The target is a Trm112 family protein from the TACK group of archaea: MKYRLLNILACPICKHFPLELYVIERKRYERDVKVEIPACDLYCGFKGKYVKELKEHECIECLKYEVVTGVLYCPNCGRWYPIIDEIPRMLPDNYRSRSEDLNFLKKYRDELPEKIVQEGRPYNLRSE

The starting design is a 63-residue minibinder: NKEKEVIKFFRETAKEAVKKGKSLKDAEKEFLERGKKKFPDLDIDKIYPALFREEYLDWLLNQ

The predicted pose of the binder on its target:
Amino acid sequence: MKYRLLNILACPICKHFPLELYVIERKRYERDVKVEIPACDLYCGFKGKYVKELKEHECIECLKYEVVTGVLYCPNCGRWYPIIDEIPRMLPDNYRSRSEDLNFLKKYRDELPEKIVQEGRPYNLRSE
Amino acid sequence: NKEKEVIKFFRETAKEAVKKGKSLKDAEKEFLERGKKKFPDLDIDKIYPALFREEYLDWLLNQ
């Protein structure tokens, strides 16, 4: 997943924008990036701020990264969505696997905030 | 499981569209049409067009 996806992603359930991004693993690729700066028109996922609040833009460096492992979090409804193998898994609750979700949280517990690990929806470690 | 089927579908559909030289607009239209048939209980047209566009662009840029 590229950071720029946060410029257009809303919570698939409650439609809140922007989502919060928690990066666990990323990869940097050497590539020639040609982009109009700012690359995003609303929200900068790389800086975690609205574009109009930024004094400087790092869009060329931003576009060299892929987020491999992480979490997209909705602060409105408390739902979390894992990023696995560079794919944000933005699925409704009935498509989620409890055992896989709990295993993900157990594995990355020390790299995620307690609001996700202990209180996140649909599954968390507090209700286990 | 359903999650893995949805992820496989959008990755393969984006890859196929780029290989066939389809425009993003035509590829997205096909993705939504096929996705609604394959996953009728999933509201695929609300959020997944954005995810599909990113996957299509990744395949296009990494060729």
């Amino acid at each position: 997943m590229k950071y720029r996806l946060l410029n257009i992603l809303a919570c698939p359930i409650c439609k809140h924008f922007p989502l919060e991004l928690y990066v666990i693993e990323r990869k940097r690729y050497e590539r020639d990036v040609k982009v109009e700066i700012p690359a995003c028109d609303l929200y900068c996922g790389f800086k975690g701020k609205y574009v109009k609040e930024l004094k400087e833009h790092e869009c060329i460096e931003c576009l060299k990264y892929e987020v491999v492992t992480g979490v997209l979090y909705c602060p409105n409804c408390g739902r979390w969505y894992p990023i696995i193998d560079e794919i944000p898994r933005m699925l409704p609750d009935n498509y989620r696997s409890r055992s896989e979700d709990l295993n993900f949280l157990k594995k990355y517990r020390d790299e995620l905030p307690e609001k996700i690990v202990q209180e996140g929806r649909p599954y968390n470690l507090r209700s286990e | 499981n359903k999650e893995k089927e949805v992820i496989k579908f959008f990755r393969e559909t984006a890859k196929e569209a780029v290989k066939k030289g389809k425009s993003l607009k035509d590829a997205e239209k096909e993705f939504l049409e096929r996705g609604k048939k394959k996953f009728p209980d999933l509201d695929i047209d609300k959020i997944y067009p954005a995810l599909f566009r990113e996957e299509y662009l990744d395949w296009l840029l990494n060729q």

The site centres on a hydrophobic patch, where target Leu5, Ile8, Leu9 and Pro12 join the loop from Ile87 to Pro92. Target Tyr95 and charged residues such as Lys2, Glu66, Arg89 and Glu100 surround it. The binder meets this surface with its first and third helices and the loop before the third. All structures and binding effects here are computed, and none has been measured. Each variant is compared with the baseline, the best design up to that point.

The first swap is Leu42 to Val, in the binder's loop, where leucine rests against target Pro92 and Tyr95. Following the swap, predicted binding is reduced. No reliable bound arrangement emerges; valine may be too short to reach both rings.

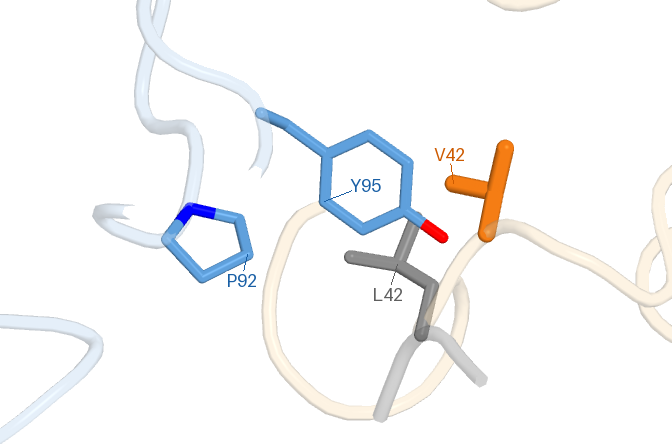
Leu42 to Val beside target Pro92 and Tyr95, with the old side chain gray, the new one orange and target residues blue. These views use one predicted model apiece and draw its polar contacts as dashes; the text goes by what most predictions agree on, which may be fewer bonds.

The next variant combines Glu3 to Pro, Phe39 to Leu and Leu42 to Ala. Glu3 forms a salt bridge with target Arg89 and touches Leu91, while Phe39 grazes the target Tyr95 that Leu42 also meets. Introduced into the baseline, the swaps produce a predicted loss in binding. The complex is uncertain, and lost charge pairing cannot be separated from lost packing.

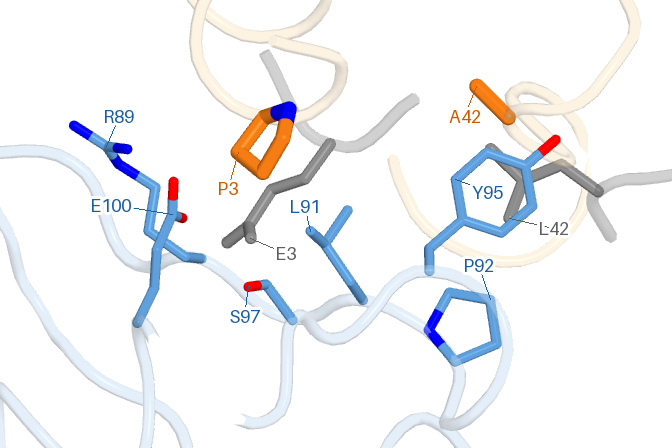
Glu3 to Pro and Leu42 to Ala, with target Arg89, Leu91, Pro92 and Tyr95.

Asp41 to Leu replaces a loop residue that lies against target Tyr95 and hydrogen-bonds to it. For this variant, the interface is predicted to bind worse. Its geometry is unresolved, but a leucine side chain cannot supply a hydrogen bond.

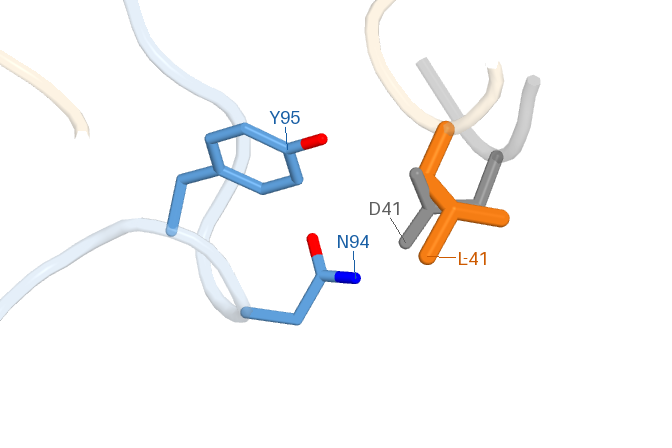
Asp41 to Leu, with target Asn94 and Tyr95.

Arg11 to Met, Leu42 to Phe and Asp58 to Thr come together. Besides the loop contact, they alter Arg11's packing against target Ile87 and Asp58's salt bridge to target Lys2. In the prediction, this variant seems to bind less strongly than the baseline. It has no dependable placement, and any of the swaps could contribute.

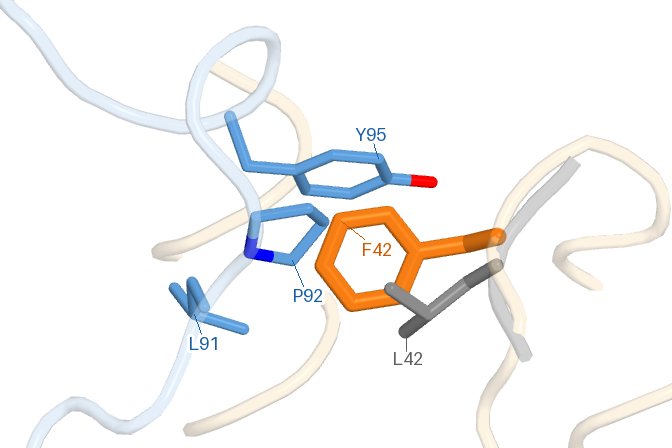
Leu42 to Phe, laid onto the earlier design's pose, with target Leu91, Pro92 and Tyr95.

Asp41 to Glu keeps the charge beside target Tyr95 and adds a methylene. Following this swap, the target is expected to be bound worse than by the baseline. The new contacts are unclear, but charge alone appears insufficient here.

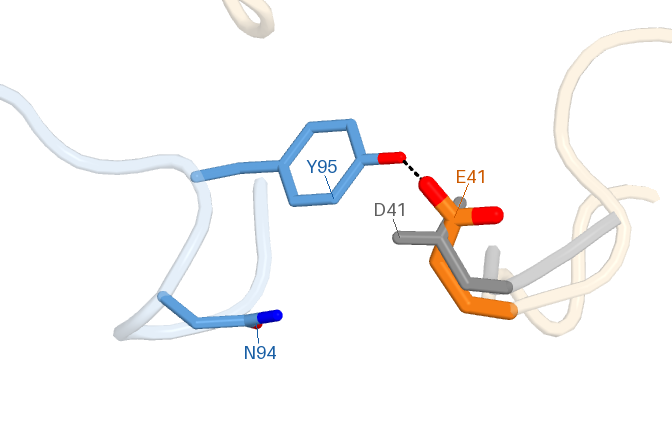
Asp41 to Glu, with target Asn94 and Tyr95.

Another variant joins Asn1 to Arg, Glu3 to Thr and Leu42 to Ile. The old residues respectively hydrogen-bond to target Glu100, pair with Arg89, and cover Pro92 and Tyr95. Following these swaps, computed binding is reduced. The binder finds no convincing position, perhaps because it gives up a salt bridge while reshaping the loop contact.

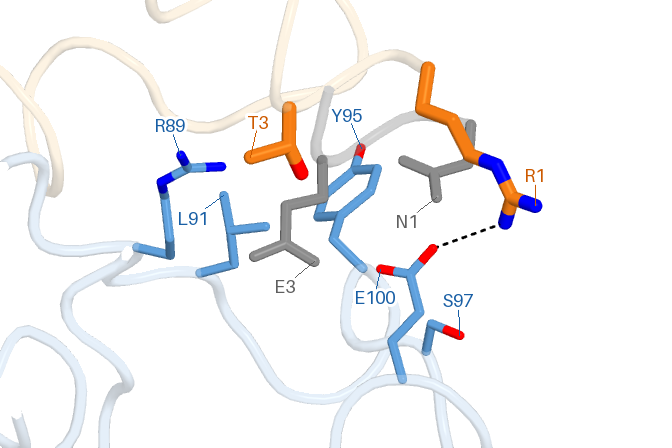
Glu3 to Thr and Asn1 to Arg, with target Arg89, Leu91 and Glu100.

Glu3 to Gln and Leu42 to Phe are next combined with Leu51 to Ala, which trims a third-helix residue touching target Leu9, Pro88 and Met90. Introduced into the baseline, they produce a loss in modelled binding. No trustworthy complex results, and lost hydrophobic bulk is only one possible cause.

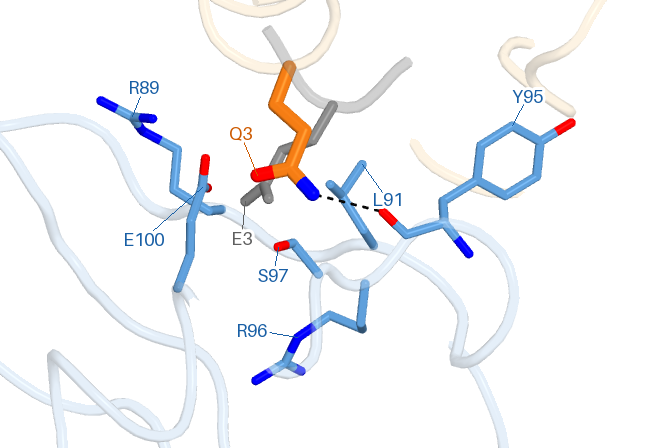
Glu3 to Gln, with target Arg89, Leu91 and Glu100.

Asp41 to Phe offers target Tyr95 an aromatic neighbour in place of a hydrogen-bond partner. For this variant, the modelled interface binds worse, and its arrangement is uncertain. Taken with leucine and glutamate, this suggests that the position needs both polarity and short reach.

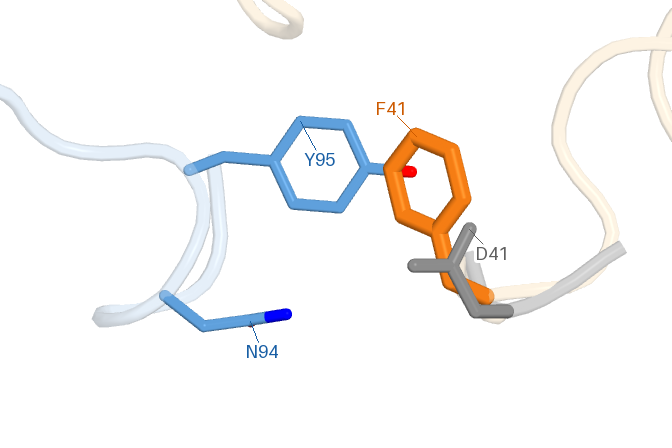
Asp41 to Phe, laid onto the earlier design's pose, with target Asn94 and Tyr95.

Leu42 to Phe now appears alone, at the contact with target Pro92 and Tyr95. It seems from the prediction that this variant binds less strongly than the baseline. Its contacts cannot be assigned, but losses with both smaller valine and larger phenylalanine imply a close fit for leucine.

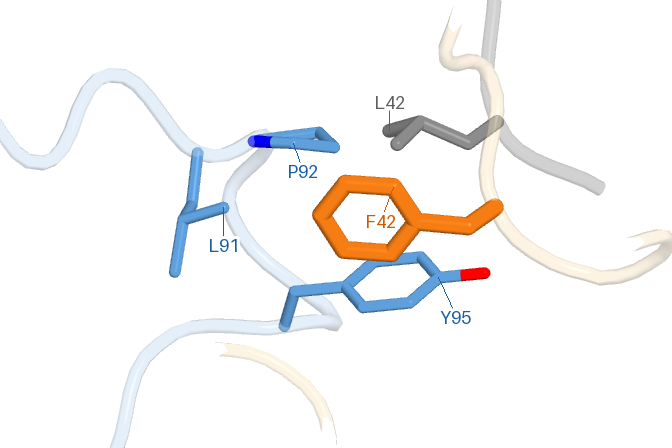
Leu42 to Phe, with target Leu91, Pro92 and Tyr95.

Leu51 to Ile moves the branch point of the side chain facing target Leu9, Pro88 and Met90. Following this swap, the target is expected to be bound better than by the baseline. Ile51 keeps Pro88 and Met90 but leaves Leu9, while binder Ile47 gains contact with target Met90. Snugger packing around this methionine may outweigh a new approach of binder Glu3 to the like-charged target Asp101. Ile51 is carried forward.

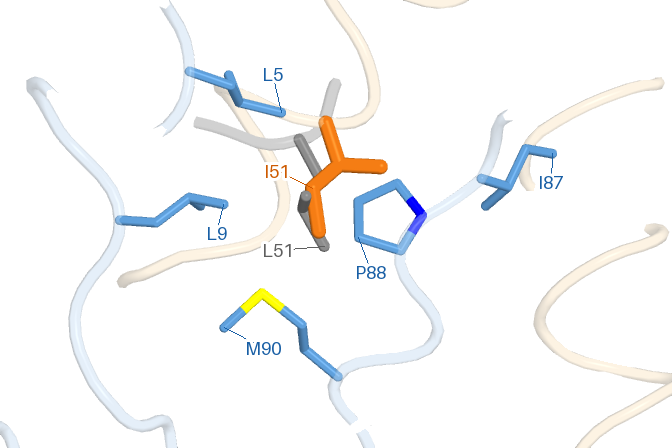
Leu51 to Ile, with target Leu9, Pro88 and Met90.

Pro49 to Gly changes a third-helix residue with no lasting target contact. Following the swap, predicted binding is essentially unaltered. Glycine also stays clear of the target, and binder Ile47 loses target Met90 without evident cost, so that contact alone is unlikely to be decisive. The baseline keeps Pro49.

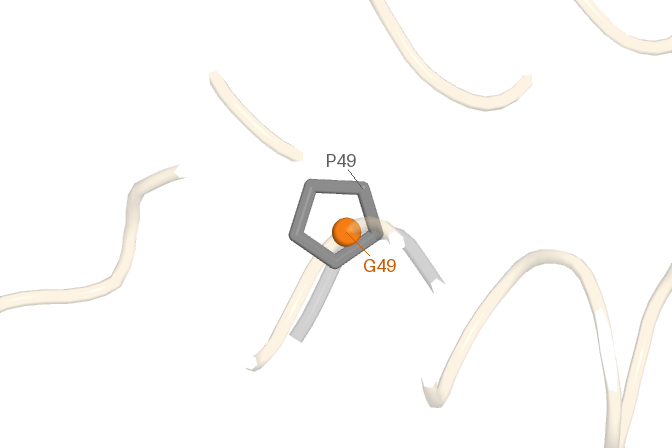
Pro49 to Gly, with no target residue near enough to draw.

Glu54 to Tyr replaces a third-helix residue that touches target Lys2 and Leu5 and hydrogen-bonds to the Lys2 backbone, close to the like-charged Glu66. Introduced into the baseline, it produces a large predicted loss in binding. The complex becomes ill-defined; the ring probably cannot fit where the carboxylate meets the backbone.

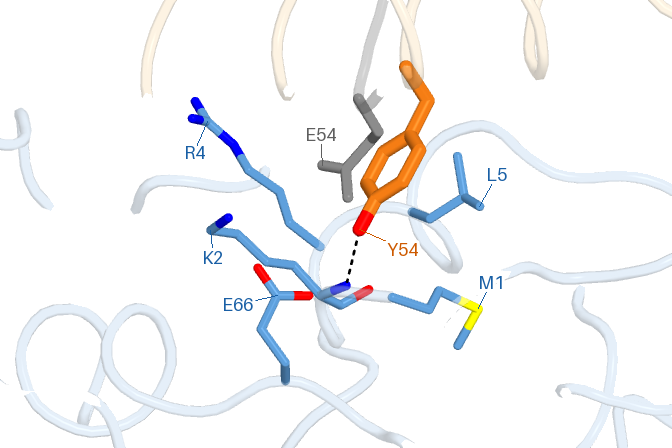
Glu54 to Tyr, with target Met1, Lys2, Leu5 and Glu66.

Ala14 to Val, in the first helix, accompanies Arg53 to Glu and Glu55 to Lys in the third. Ala14 makes no persistent contact, while Arg53 and Glu55 only brush target Ile8 and Ile87, respectively. For this variant, the interface is predicted to bind far better. Lys55 forms a salt bridge with target Glu66, lies against Glu86 and hydrogen-bonds to its backbone, whereas Val14 and Glu53 hold no contact. Binder Phe10 takes over from Ile7 against target Ile87. Binder Arg11 trades a backbone hydrogen bond to target Asp85 for a salt bridge, while nearing the like-charged Arg89. A positive charge beside an acidic patch is the likeliest explanation, although no variant isolates it. All three swaps enter the baseline.

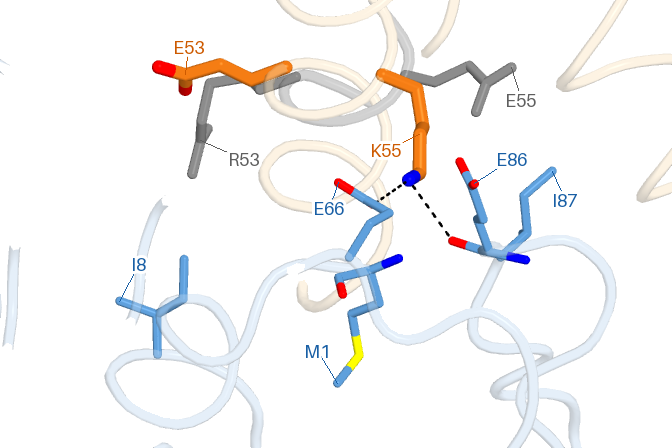
Glu55 to Lys and Arg53 to Glu, with target Ile8, Glu66, Glu86 and Ile87.

Arg11 to Glu reverses a first-helix charge that pairs with target Asp85, touches Ile87 and lies near Arg89. This variant seems, by computation, to bind about as strongly as the baseline. Glu11 still touches Ile87, and losing an attraction may offset losing a repulsion. Arg11 stays.

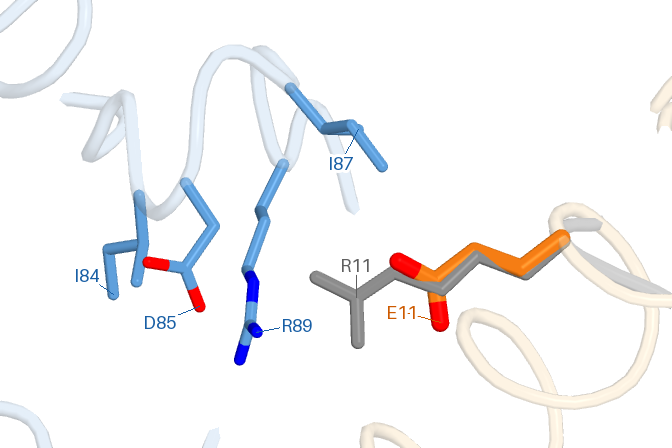
Arg11 to Glu, with target Asp85, Ile87 and Arg89.

Ile44 to Phe enlarges a loop residue that has no regular partner on the target. Following this swap, the target is expected to be bound better than by the baseline. Phe44 has no such partner either, but binder Ile47 now reaches target Leu9. The effect is presumably indirect, perhaps through packing within the binder. Phe44 is retained.

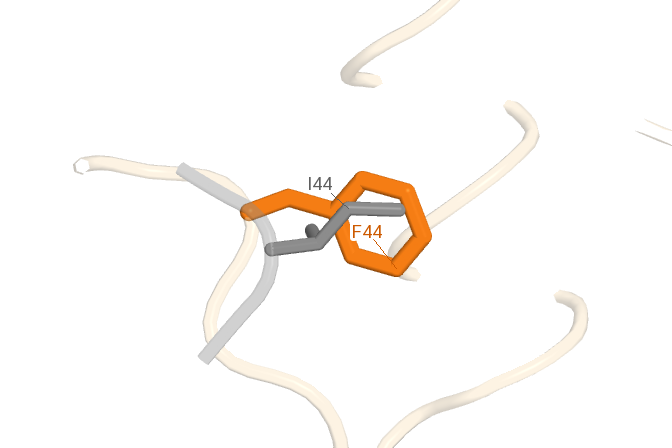
Ile44 to Phe, with no target residue near enough to draw.

The binder swap Lys2 to Ala shortens a first-helix side chain lying against target Tyr95. Following it, predicted binding is greatly reduced. No clear binding mode remains, which suggests that lysine's long hydrocarbon stem matters for covering the ring.

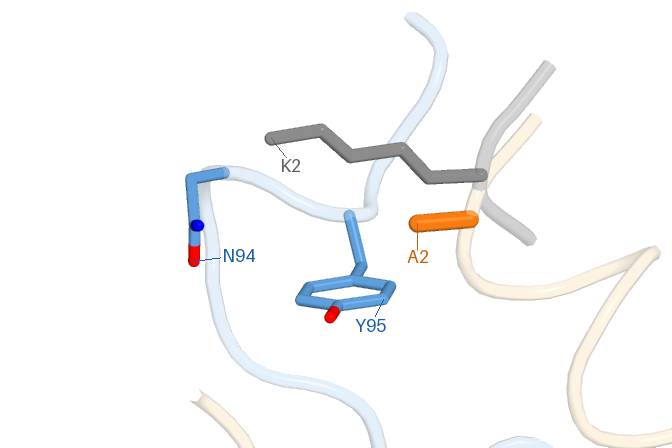
Binder Lys2 to Ala, laid onto the earlier design's pose, with target Asn94 and Tyr95.

Glu54 to Tyr recurs in the current baseline, where glutamate touches target Met1, Lys2 and Leu5 and keeps its backbone hydrogen bond. Introduced here, the swap produces a large loss in computed binding. The placement is again unreliable, pointing to a local requirement that the intervening swaps do not relieve.

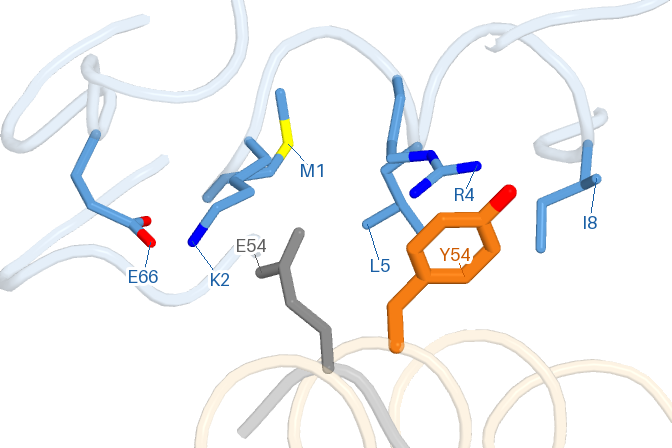
Glu54 to Tyr, with target Met1, Lys2, Leu5, Ile8 and Glu66.

Asp58 to Tyr replaces a third-helix acid that pairs with target Lys2 and sits near Glu66. For this variant, the interface is predicted to bind far worse. Tyr58 hydrogen-bonds to target Tyr29 and leans on Glu66, and binder Asp43 gains a salt bridge to target Lys15. However, the Lys2 pairing disappears, binder Ile47 and Ile51 both lose the contact they have with target Leu9 in this baseline, and binder Asp41 loses a hydrogen bond to target Asn94. New peripheral contacts apparently cannot repay the lost charge pair and central packing.

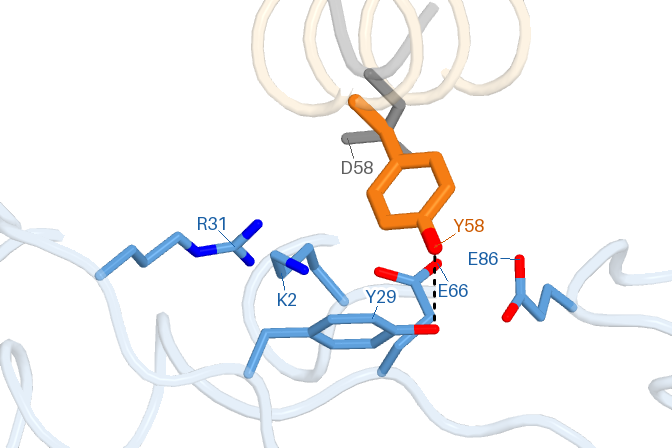
Asp58 to Tyr, with target Lys2, Tyr29 and Glu66.

The best design carries Ala14 to Val, Ile44 to Phe, Leu51 to Ile, Arg53 to Glu and Glu55 to Lys. Its interface is modelled with confidence, and it is predicted to bind far better than the start: NKEKEVIKFFRETVKEAVKKGKSLKDAEKEFLERGKKKFPDLDFDKIYPAIFEEKYLDWLLNQ

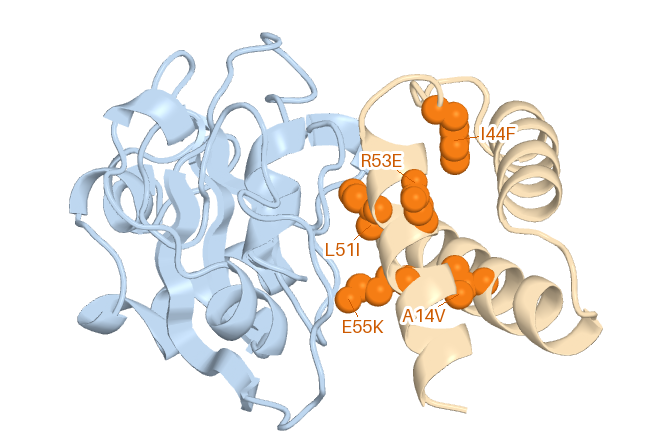
The final complex, with the target pale blue, the binder pale orange and side chains that differ from the start as orange spheres.

Against this target, the predictions favor a closely fitted hydrophobic centre. Binder Ile47 and Ile51 together cover target Leu9, Pro12, Pro88 and Met90, while binder Tyr48 hydrogen-bonds to the Met90 backbone and Phe44 seems to help indirectly. Around target Tyr95, they favor a long lysine at binder position 2, a short, polar aspartate at 41 and leucine at 42.

At the rim, they favor matched polar partners: binder Glu54 at the backbone of target Lys2, binder Asp58 at its charge and, probably, binder Lys55 beside target Glu66 and Glu86. Binder Glu3 and Lys4 also pair with target Arg89 and Glu100, though neither is tested alone, and binder positions 11 and 49 tolerate the swaps tried. The binder changes to avoid are tyrosine at 54 or 58, alanine at 2, and departures in size or shape at 41 and 42, even chemically conservative ones.